Student: The target is Homeodomain-only protein: MSTETASGPTEDQVEILEYNFNKVNKHPDPTTLCLIAAEAGLSEEETQKWFKQRLAQWRRSEGLPSECRSVTD

The starting binder is an antibody Fv: VH: EVQLVESGGGLVQPGRSLTLSCGASGFTDNKGRMHWVRQAPGKGLEWVSGIGRSGNGTGYADSVKGRFIISRDNAKNSLYLHMRSLTAEDTALYYCAKGDKKVGSRLFYLDYWGQGTLVTVSS VL: QSVLTQPPSVSAAPGQKVAISCSGSTSNIGIVDVSWYQQFPGTAPKLLLYDDDKRTSGIPDRFSGSKSGTSATLGITGLQTGDEAVYFCSTKVLFGAALLFGGGTKLTVL

Folding the sequences together gives this model.
């Protein structure tokens, strides 16, 4: 019965995740994702979920297609 | 009108403890990420510790890890550095510093600095 | 090791120009933004440049920043005696909470 997670990353964790998304890598490979998760104090699973959602938001805001190939900015 | 004011420095013997405080005022958002940076006499700047806006997301320089604890009290707009097991190598002017709260790349710019509080560790 | 290397000192005459280098690595300057701080004797550091080349409010355009590869440069033209200070470069540690500072460069205008 513990499938419901907390409300997601805290404000402090989101600031770290946003920094990495904007300045480092929008679509990190598994090794980079592990390092970002450690920096933010999150699980790799939660970090991956956040990046997936954040990238989708960014693509919508830029009018980009939903293609899964790497986005460099 | 924007101010960071450090206090709590002084002369202490090696092995003793000391707590530094920093009061923040005049900021539109007093909750941004905050840092302690120190400067030994005649030396350069050394980042010591940082803390996120909620009081989490702490980090420490290797030279102080396990001995220093950073904390904050957002109701009082205050930052603290509890220093234990002090050595002569901790002798420095300790600055409180803060960036503006911004999304993205601005977390790690130190826009505002106090004037520092001197810690001298000497037998 | 994450180290930002600066020359310990530079000097030039009033009206001349100088460049202050900051050497890092692919894991810091090569990826993350560089900021520069100015410190006069007996005062706190002051943020001079951020985001590699952006001046803070009130900094004249004779102060400039650039970055190439793993090196950053602070340029100062039209040197004035009031520019005598120590200049520090700084970056965030990639994937960490720490900030790095260079060792500082003392500028003498003579």
């Amino acid at each position: 019965m513990s499938t419901e997670t907390a409300s997601g990353p805290t404000e402090d964790q989101v600031e770290i995740l946003e920094y990495n998304f904007n300045k480092v890598n929008k679509h990190p490979d598994p090794t980079t994702l592990c390092l970002i998760a450690a920096e933010a104090g999150l699980s790799e699973e939660e970090t991956q979920k956040w990046f997936k959602q954040r990238l989708a938001q960014w693509r919508r805001s830029e009018g980009l297609p939903s293609e899964c190939r790497s986005v460099t900015d | 009108e924007v101010q960071l004011v450090e206090s709590g420095g002084g002369l202490v013997q090696p092995g003793r403890s000391l707590t530094l405080s920093c009061g923040a005022s005049g900021f539109t958002d007093n909750k941004g990420r905050m840092h302690w940076v120190r400067q030994a006499p005649g030396k350069g700047l050394e980042w010591v510790s940082g803390i996120g806006r909620s009081g989490n997301g702490t980090g420490y320089a290797d030279s102080v890890k396990g001995r220093f604890i950073i904390s904050r009290d957002n109701a009082k707009n205050s930052l603290y550095l509890h220093m234990r097991s002090l050595t002569a190598e901790d002798t420095a002017l300790y600055y409180c510093a803060k960036g503006d709260k911004k999304v993205g790349s601005r977390l790690f710019y130190l826009d505002y600095w106090g004037q520092g509080t001197l810690v001298t560790v000497s037998s | 090791q994450s180290v930002l290397t600066q020359p310990p000192s530079v000097s030039a005459a009033p009206g001349q120009k100088v460049a202050i280098s900051c050497s890092g690595s692919t894991s810091n300057i090569g990826i993350v933004d560089v900021s520069w701080y100015q410190q006069f004797p007996g005062t706190a550091p002051k943020l001079l440049l951020y985001d590699d080349d952006k001046r803070t409010s009130g900094i004249p355009d004779r102060f400039s920043g650039s970055k190439s590869g793993t090196s950053a440069t602070l340029g100062i033209t039209g040197l004035q005696t009031g520019d005598e200070a120590v200049y520090f470069c700084s970056t965030k540690v990639l994937f960490g909470a720490a900030l790095l500072f260079g060792g500082g460069t003392k500028l003498t205008v003579l």

What does the site look like?

Tutor: It is mostly helical, with acidic Glu11, Asp12, Glu15 and Glu39, basic Lys23, and nonpolar surface from Ile16, Tyr19, Val24, Leu35 and Ile36. Antibody numbering here is sequential along each chain. However plausible, all the structures and binding effects are computed, not measured.

Student: Would heavy-chain R33W hurt how this binder sticks?

Tutor: Yes, it's predicted to hurt. In CDR-H1, Arg33 has no steady target contact, while tryptophan rests against target Ile16. However, heavy-chain Arg53 loses its packing and salt bridge with target Glu15, and heavy-chain Asn56 its backbone hydrogen bond to target Asp12. Those losses may outweigh the gain, and the starting design remains the incumbent.

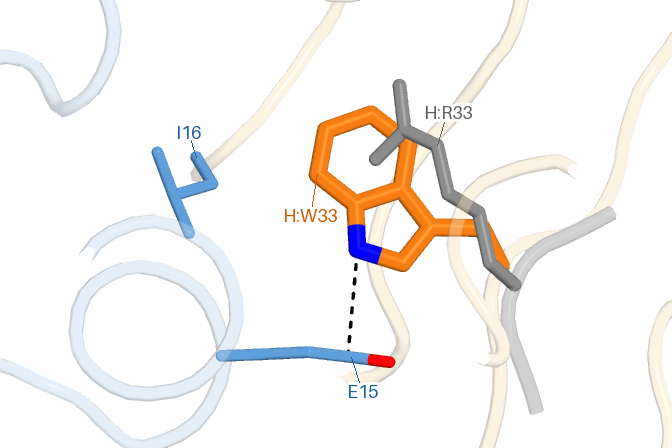
Heavy-chain R33W beside target Glu15 and Ile16, with the old side chain gray, the new one orange and target residues blue. Here and below, any dashes link polar atoms that lie close in one sampled model; a bond that most other predictions lack is treated as absent in the text.

Student: Is heavy-chain V103I, L107T and F108I with light-chain V32L a gain or a loss?

Tutor: Seemingly a large loss. In the incumbent's CDR-H3, Leu107 lies against target Glu15 and Phe108 against target Tyr19, while both valines make little or no contact. The variant cannot be placed reliably, so poorer packing from the smaller, beta-branched replacements at 107 and 108 is only a guess.

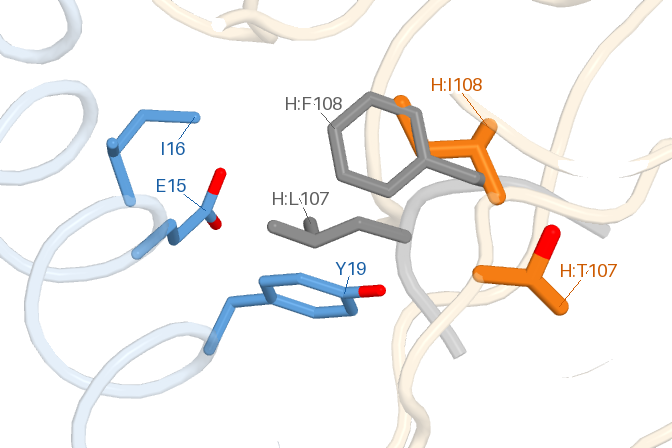
Heavy-chain L107T and F108I, laid onto the earlier pose, with target Glu15, Ile16 and Tyr19.

Student: Would light-chain K92Q disrupt binding?

Tutor: Yes, predicted binding is severely disrupted. Lys92 in CDR-L3 packs against target Tyr19 and forms a salt bridge with target Glu39. With glutamine, no dependable complex emerges. A neutral amide cannot form that bridge, so this lone substitution suggests that lysine's charge, its reach or both matter.

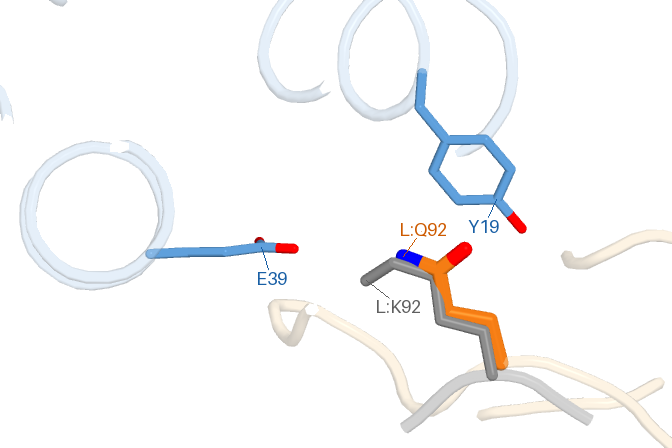
Light-chain K92Q with target Tyr19 and Glu39.

Student: If heavy-chain L107G with light-chain K92R were built, would it beat the incumbent?

Tutor: Probably not; it would fall far short. Its position on the target is uncertain. Arginine keeps the charge that pairs with target Glu39 but has a bulkier tip, while glycine removes the side chain touching target Glu15. Either could be responsible.

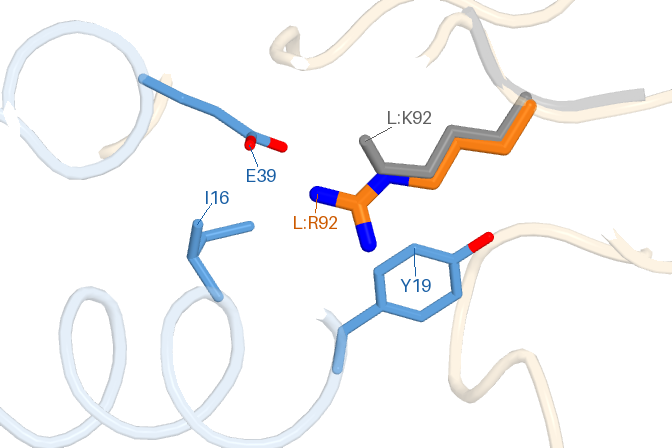
Light-chain K92R, laid onto the earlier pose, with target Ile16, Tyr19 and Glu39.

Student: Would heavy-chain R53K weaken the hold?

Tutor: No, it's predicted to have no real effect. At this CDR-H2 position, lysine keeps the packing against target Glu11 and Glu15, the backbone hydrogen bond to Asp12 and the salt bridge to Glu15, losing the bridge to Glu11. Either positive side chain seems to suit this acidic patch. Arginine stays.

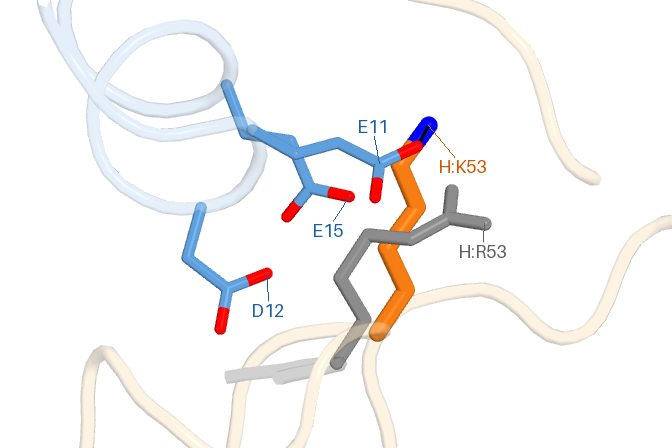
Heavy-chain R53K with target Glu11, Asp12 and Glu15.

Student: Is heavy-chain G52N and G104S with light-chain L94R and F95Y a gain or a loss?

Tutor: A heavy predicted loss. Both glycines only graze the target, whereas light-chain Leu94 meets target Val24, and light-chain Phe95 covers target Val24, Thr32, Leu35 and Ile36. A charge and a hydroxyl may suit that largely nonpolar patch poorly, but there is no trustworthy structure to show it.

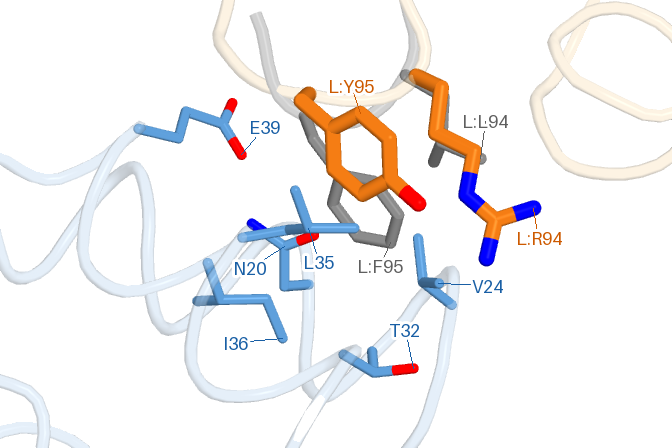
Light-chain F95Y and L94R, laid onto the earlier pose, near target Val24, Thr32, Leu35 and Ile36.

Student: Would heavy-chain G52N and S54F with light-chain F95M and G96P disrupt binding?

Tutor: Yes, severe disruption is expected. Heavy-chain Ser54 hydrogen-bonds to target Asp12 through backbone and side chain, and phenylalanine lacks its hydroxyl. Methionine removes the ring covering the nonpolar patch, and replacing glycines restricts both loops. With the variant's placement unresolved, these remain possible causes only.

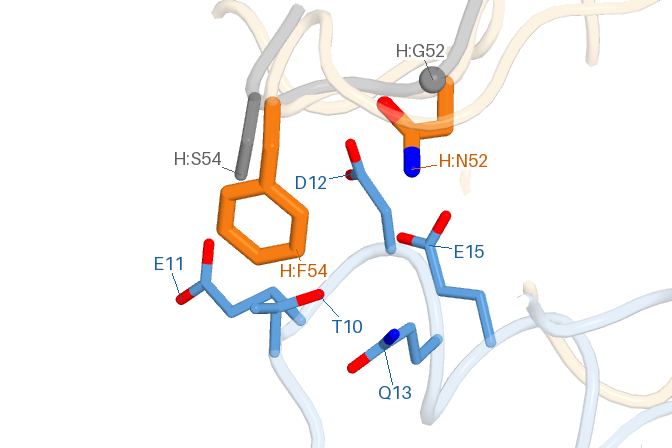
Heavy-chain S54F and G52N, laid onto the earlier pose, near target Glu11, Asp12 and Gln13.

Student: Would heavy-chain S54K, G57R and L107V with light-chain D51G beat the incumbent?

Tutor: Probably not; it should trail badly. It gives up the serine hydroxyl that bonds to target Asp12, shortens the leucine against target Glu15, and removes the CDR-L2 aspartate that bridges to target Lys23. No convincing arrangement appears, and the added positive charge seemingly fails to compensate.

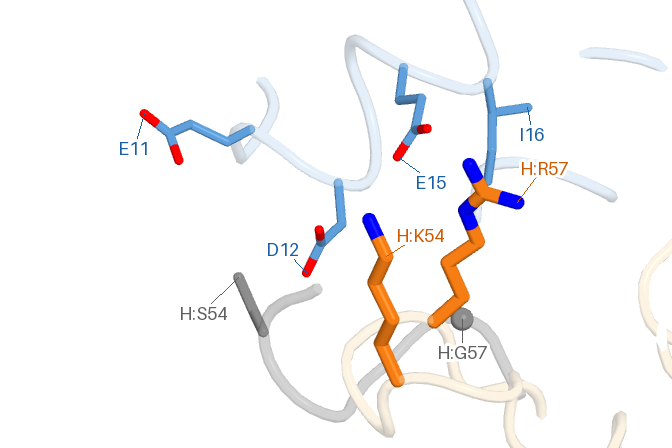
Heavy-chain G57R and S54K with target Glu11, Asp12, Glu15 and Ile16.

Student: Would heavy-chain G52R and F108P hurt?

Tutor: Yes, they're predicted to hurt greatly. Heavy-chain Gly52 just brushes target Asp12, where arginine may lack room. Proline removes the ring against target Tyr19 and could distort CDR-H3. The new contacts are too uncertain to separate these explanations.

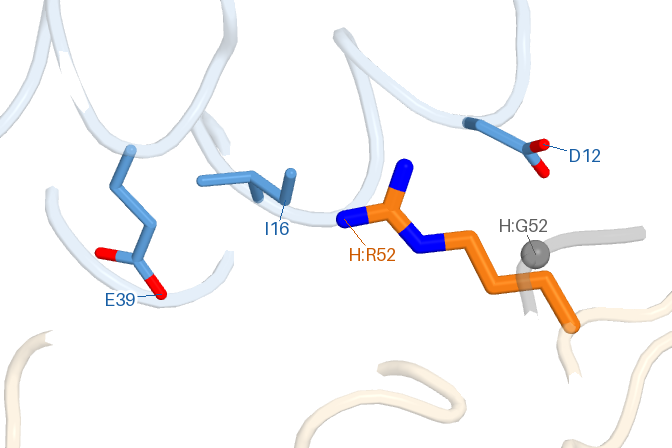
Heavy-chain G52R with target Asp12, Ile16 and Glu39.

Student: In your view, is light-chain A97R a gain or a loss?

Tutor: Seemingly a gain. Ala97 in CDR-L3 has no lasting contact, but arginine reaches target Glu39, packing against it and hydrogen-bonding to its backbone. Its length and hydrogen-bond donors probably explain the benefit. Elsewhere, heavy-chain Phe108 picks up target Ile16, while heavy-chain Ser54 loses its side-chain bond to target Asp12. This variant becomes the incumbent.

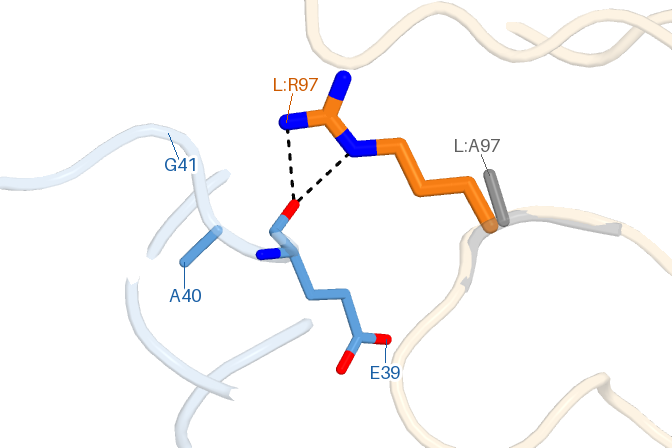
Light-chain A97R with target Glu39, Ala40 and Gly41.

Student: Would adding heavy-chain G52A and L107G disrupt binding?

Tutor: Yes, modelled binding weakens. Alanine now packs against target Asp12, and heavy-chain Ser54 regains its bond there, but glycine abandons leucine's contact with target Glu15. Also lost are heavy-chain Asn56's backbone bond to target Asp12, light-chain Asp51's bridge to target Lys23 and light-chain Lys92's packing on target Tyr19. That spread suggests the interface shifts across both chains.

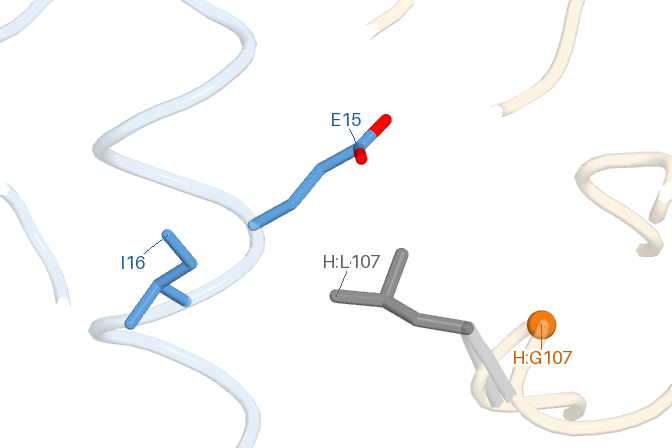
Heavy-chain L107G with target Glu15 and Ile16.

Student: If built, would heavy-chain L107N with light-chain F95L outdo the incumbent?

Tutor: Probably not; it would fall far behind. Asparagine puts a polar amide where leucine packs against target Glu15, and leucine offers less surface than phenylalanine to the patch around target Leu35. Both could loosen packing, though no clear binding mode is available to check.

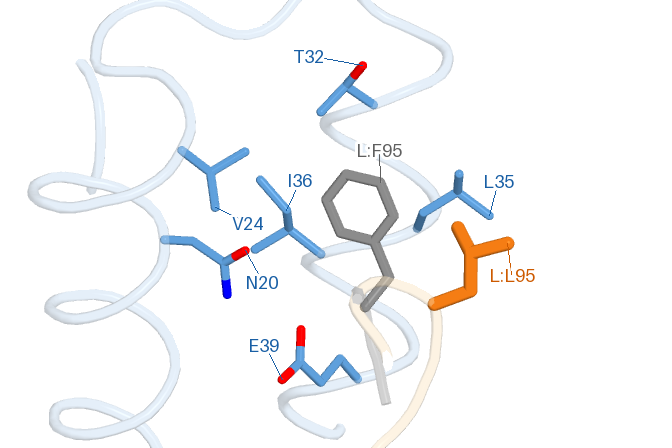
Light-chain F95L near target Val24, Thr32, Leu35 and Ile36.

Student: Would heavy-chain R33W and R106Y hurt how it sticks?

Tutor: No, they're actually predicted to help. Arg106 in CDR-H3 has no steady contact, whereas tyrosine nestles among target Glu15, Ile16, Tyr19 and Glu39, hydrogen-bonding to Glu39. Tryptophan packs against target Ile16 and bonds to Glu15, which the old arginine only skims.

Heavy-chain Ser54 and Gly57 gain hydrogen bonds to target Asp12, and light-chain Arg97 reaches target Ile16. Heavy-chain Leu107 and Phe108 and light-chain Asp33 lose some packing. Since R33W alone hurt in the first round, tyrosine is the likelier contributor, but the background differs. Both substitutions carry forward.

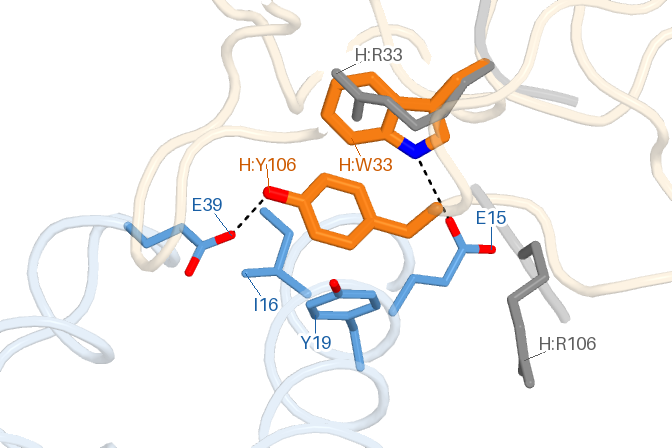
Heavy-chain R106Y and R33W, with the old binder laid onto the new pose, beside target Glu15, Ile16, Tyr19 and Glu39.

Student: Is heavy-chain Y106M a gain or a loss?

Tutor: A predicted loss. Methionine merely grazes target Glu15, giving up tyrosine's broad packing and its bond to target Glu39. This round isolates the position, and suggests that a flexible nonpolar chain cannot replace a flat ring tipped with a hydroxyl. Tyrosine stays.

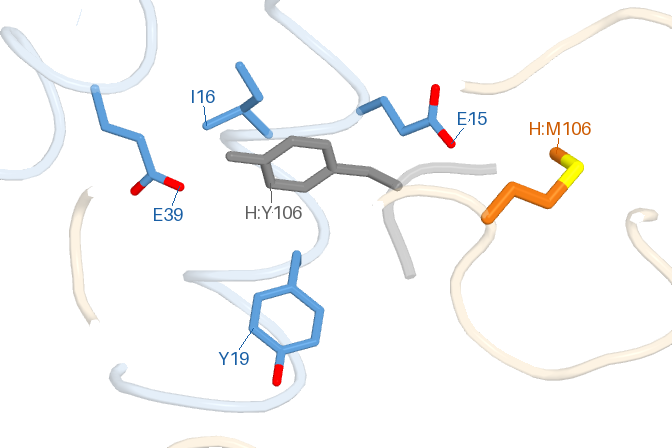
Heavy-chain Y106M with target Glu15, Ile16, Tyr19 and Glu39.

Student: Would heavy-chain G55R and N56R disrupt binding?

Tutor: Yes, binding is expected to suffer. In CDR-H2, Arg55 only brushes target Asp12, as glycine does, and Arg56 trades asparagine's backbone bond to Asp12 for a glancing touch on target Thr10. Packing also disappears between heavy-chain Arg53 and target Glu15, and between light-chain Arg97 and target Ile16. Neither new arginine forms a salt bridge, so nearby opposite charge appears insufficient.

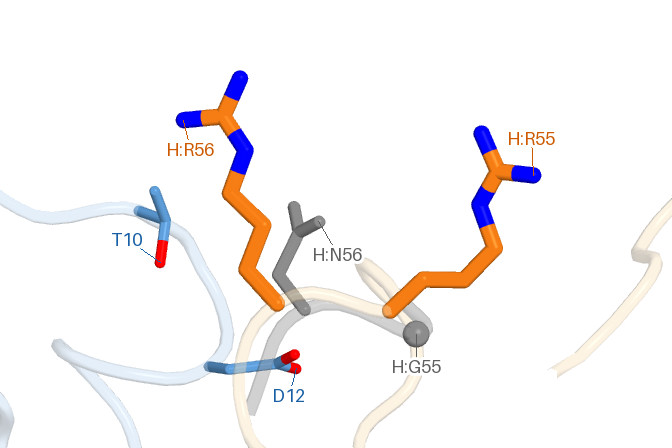
Heavy-chain N56R and G55R with target Thr10 and Asp12.

Student: Would heavy-chain S105Q with light-chain V32L beat the incumbent?

Tutor: Probably not; they'd be even. In CDR-L1, leucine packs against target Tyr19, which valine scarcely reaches. But glutamine loses the hydrogen bond that heavy-chain Ser105 now makes to target Glu15, and light-chain Ile31 comes away from target Val24. The effects may cancel, and the incumbent stands.

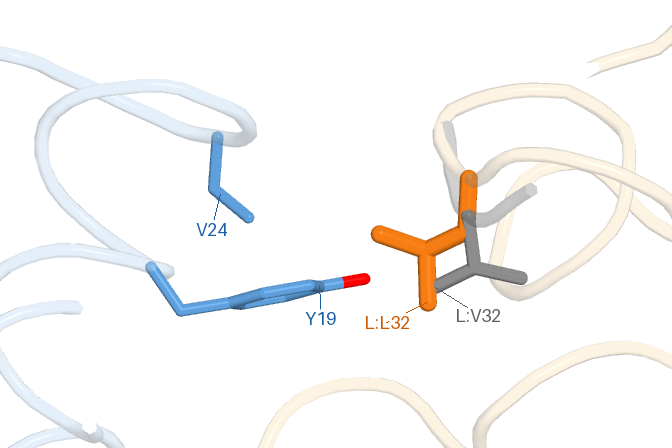
Light-chain V32L with target Tyr19 and Val24.

Student: Would heavy-chain T28A, G57L and S105Q with light-chain G96Q hurt?

Tutor: No, predicted binding improves. In CDR-H2, Leu57 exchanges glycine's backbone bond to target Asp12 for packing against target Asp12 and Gln13. Heavy-chain position 28 stays out of contact, light-chain 96 still only skims target Glu39, and heavy-chain Gln105 again loses the bond to target Glu15.

Heavy-chain Trp33 also loses its hold on target Glu15 and Ile16, and heavy-chain Arg53 its backbone bond to target Asp12. Leucine's packing may help, but it isn't isolated, and the contacts don't fully explain the gain. All four substitutions are kept.

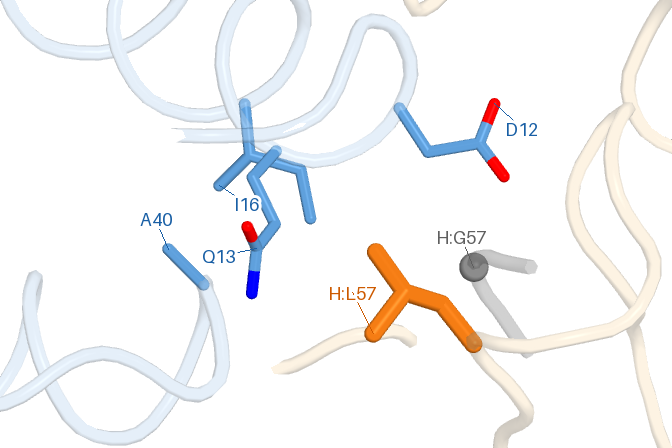
Heavy-chain G57L with target Asp12, Gln13, Ile16 and Ala40.

Student: Which design is best overall?

Tutor: The one carrying heavy-chain T28A, R33W, G57L, S105Q and R106Y with light-chain G96Q and A97R. It has a confidently modelled interface and is predicted to bind far better than the start: VH: EVQLVESGGGLVQPGRSLTLSCGASGFADNKGWMHWVRQAPGKGLEWVSGIGRSGNLTGYADSVKGRFIISRDNAKNSLYLHMRSLTAEDTALYYCAKGDKKVGQYLFYLDYWGQGTLVTVSS VL: QSVLTQPPSVSAAPGQKVAISCSGSTSNIGIVDVSWYQQFPGTAPKLLLYDDDKRTSGIPDRFSGSKSGTSATLGITGLQTGDEAVYFCSTKVLFQRALLFGGGTKLTVL

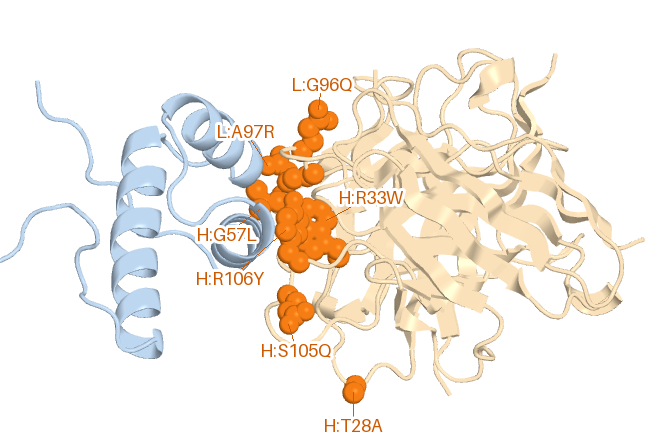
The whole final complex, with the target pale blue, the binder pale orange and side chains that differ from the start as orange spheres.

Student: What does this target want from a binder?

Tutor: The predictions favor well-placed aromatics: heavy-chain Tyr106 among target Glu15, Ile16, Tyr19 and Glu39, and light-chain Phe95 on the nonpolar patch, though the latter is never changed alone.

They also favor paired charges: a positive side chain at heavy-chain 53 for target Glu11, Asp12 and Glu15, light-chain Lys92 for target Glu39, and light-chain Asp33 for target Lys23. Light-chain Arg97 supplies a long donor to the backbone of target Glu39, while heavy-chain Ser54 and Leu57 give target Asp12 hydrogen bonds and packing, respectively.

They disfavor glutamine at light-chain 92, methionine at heavy-chain 106, extra CDR-H2 arginines without partners, and combinations that strip away established packing.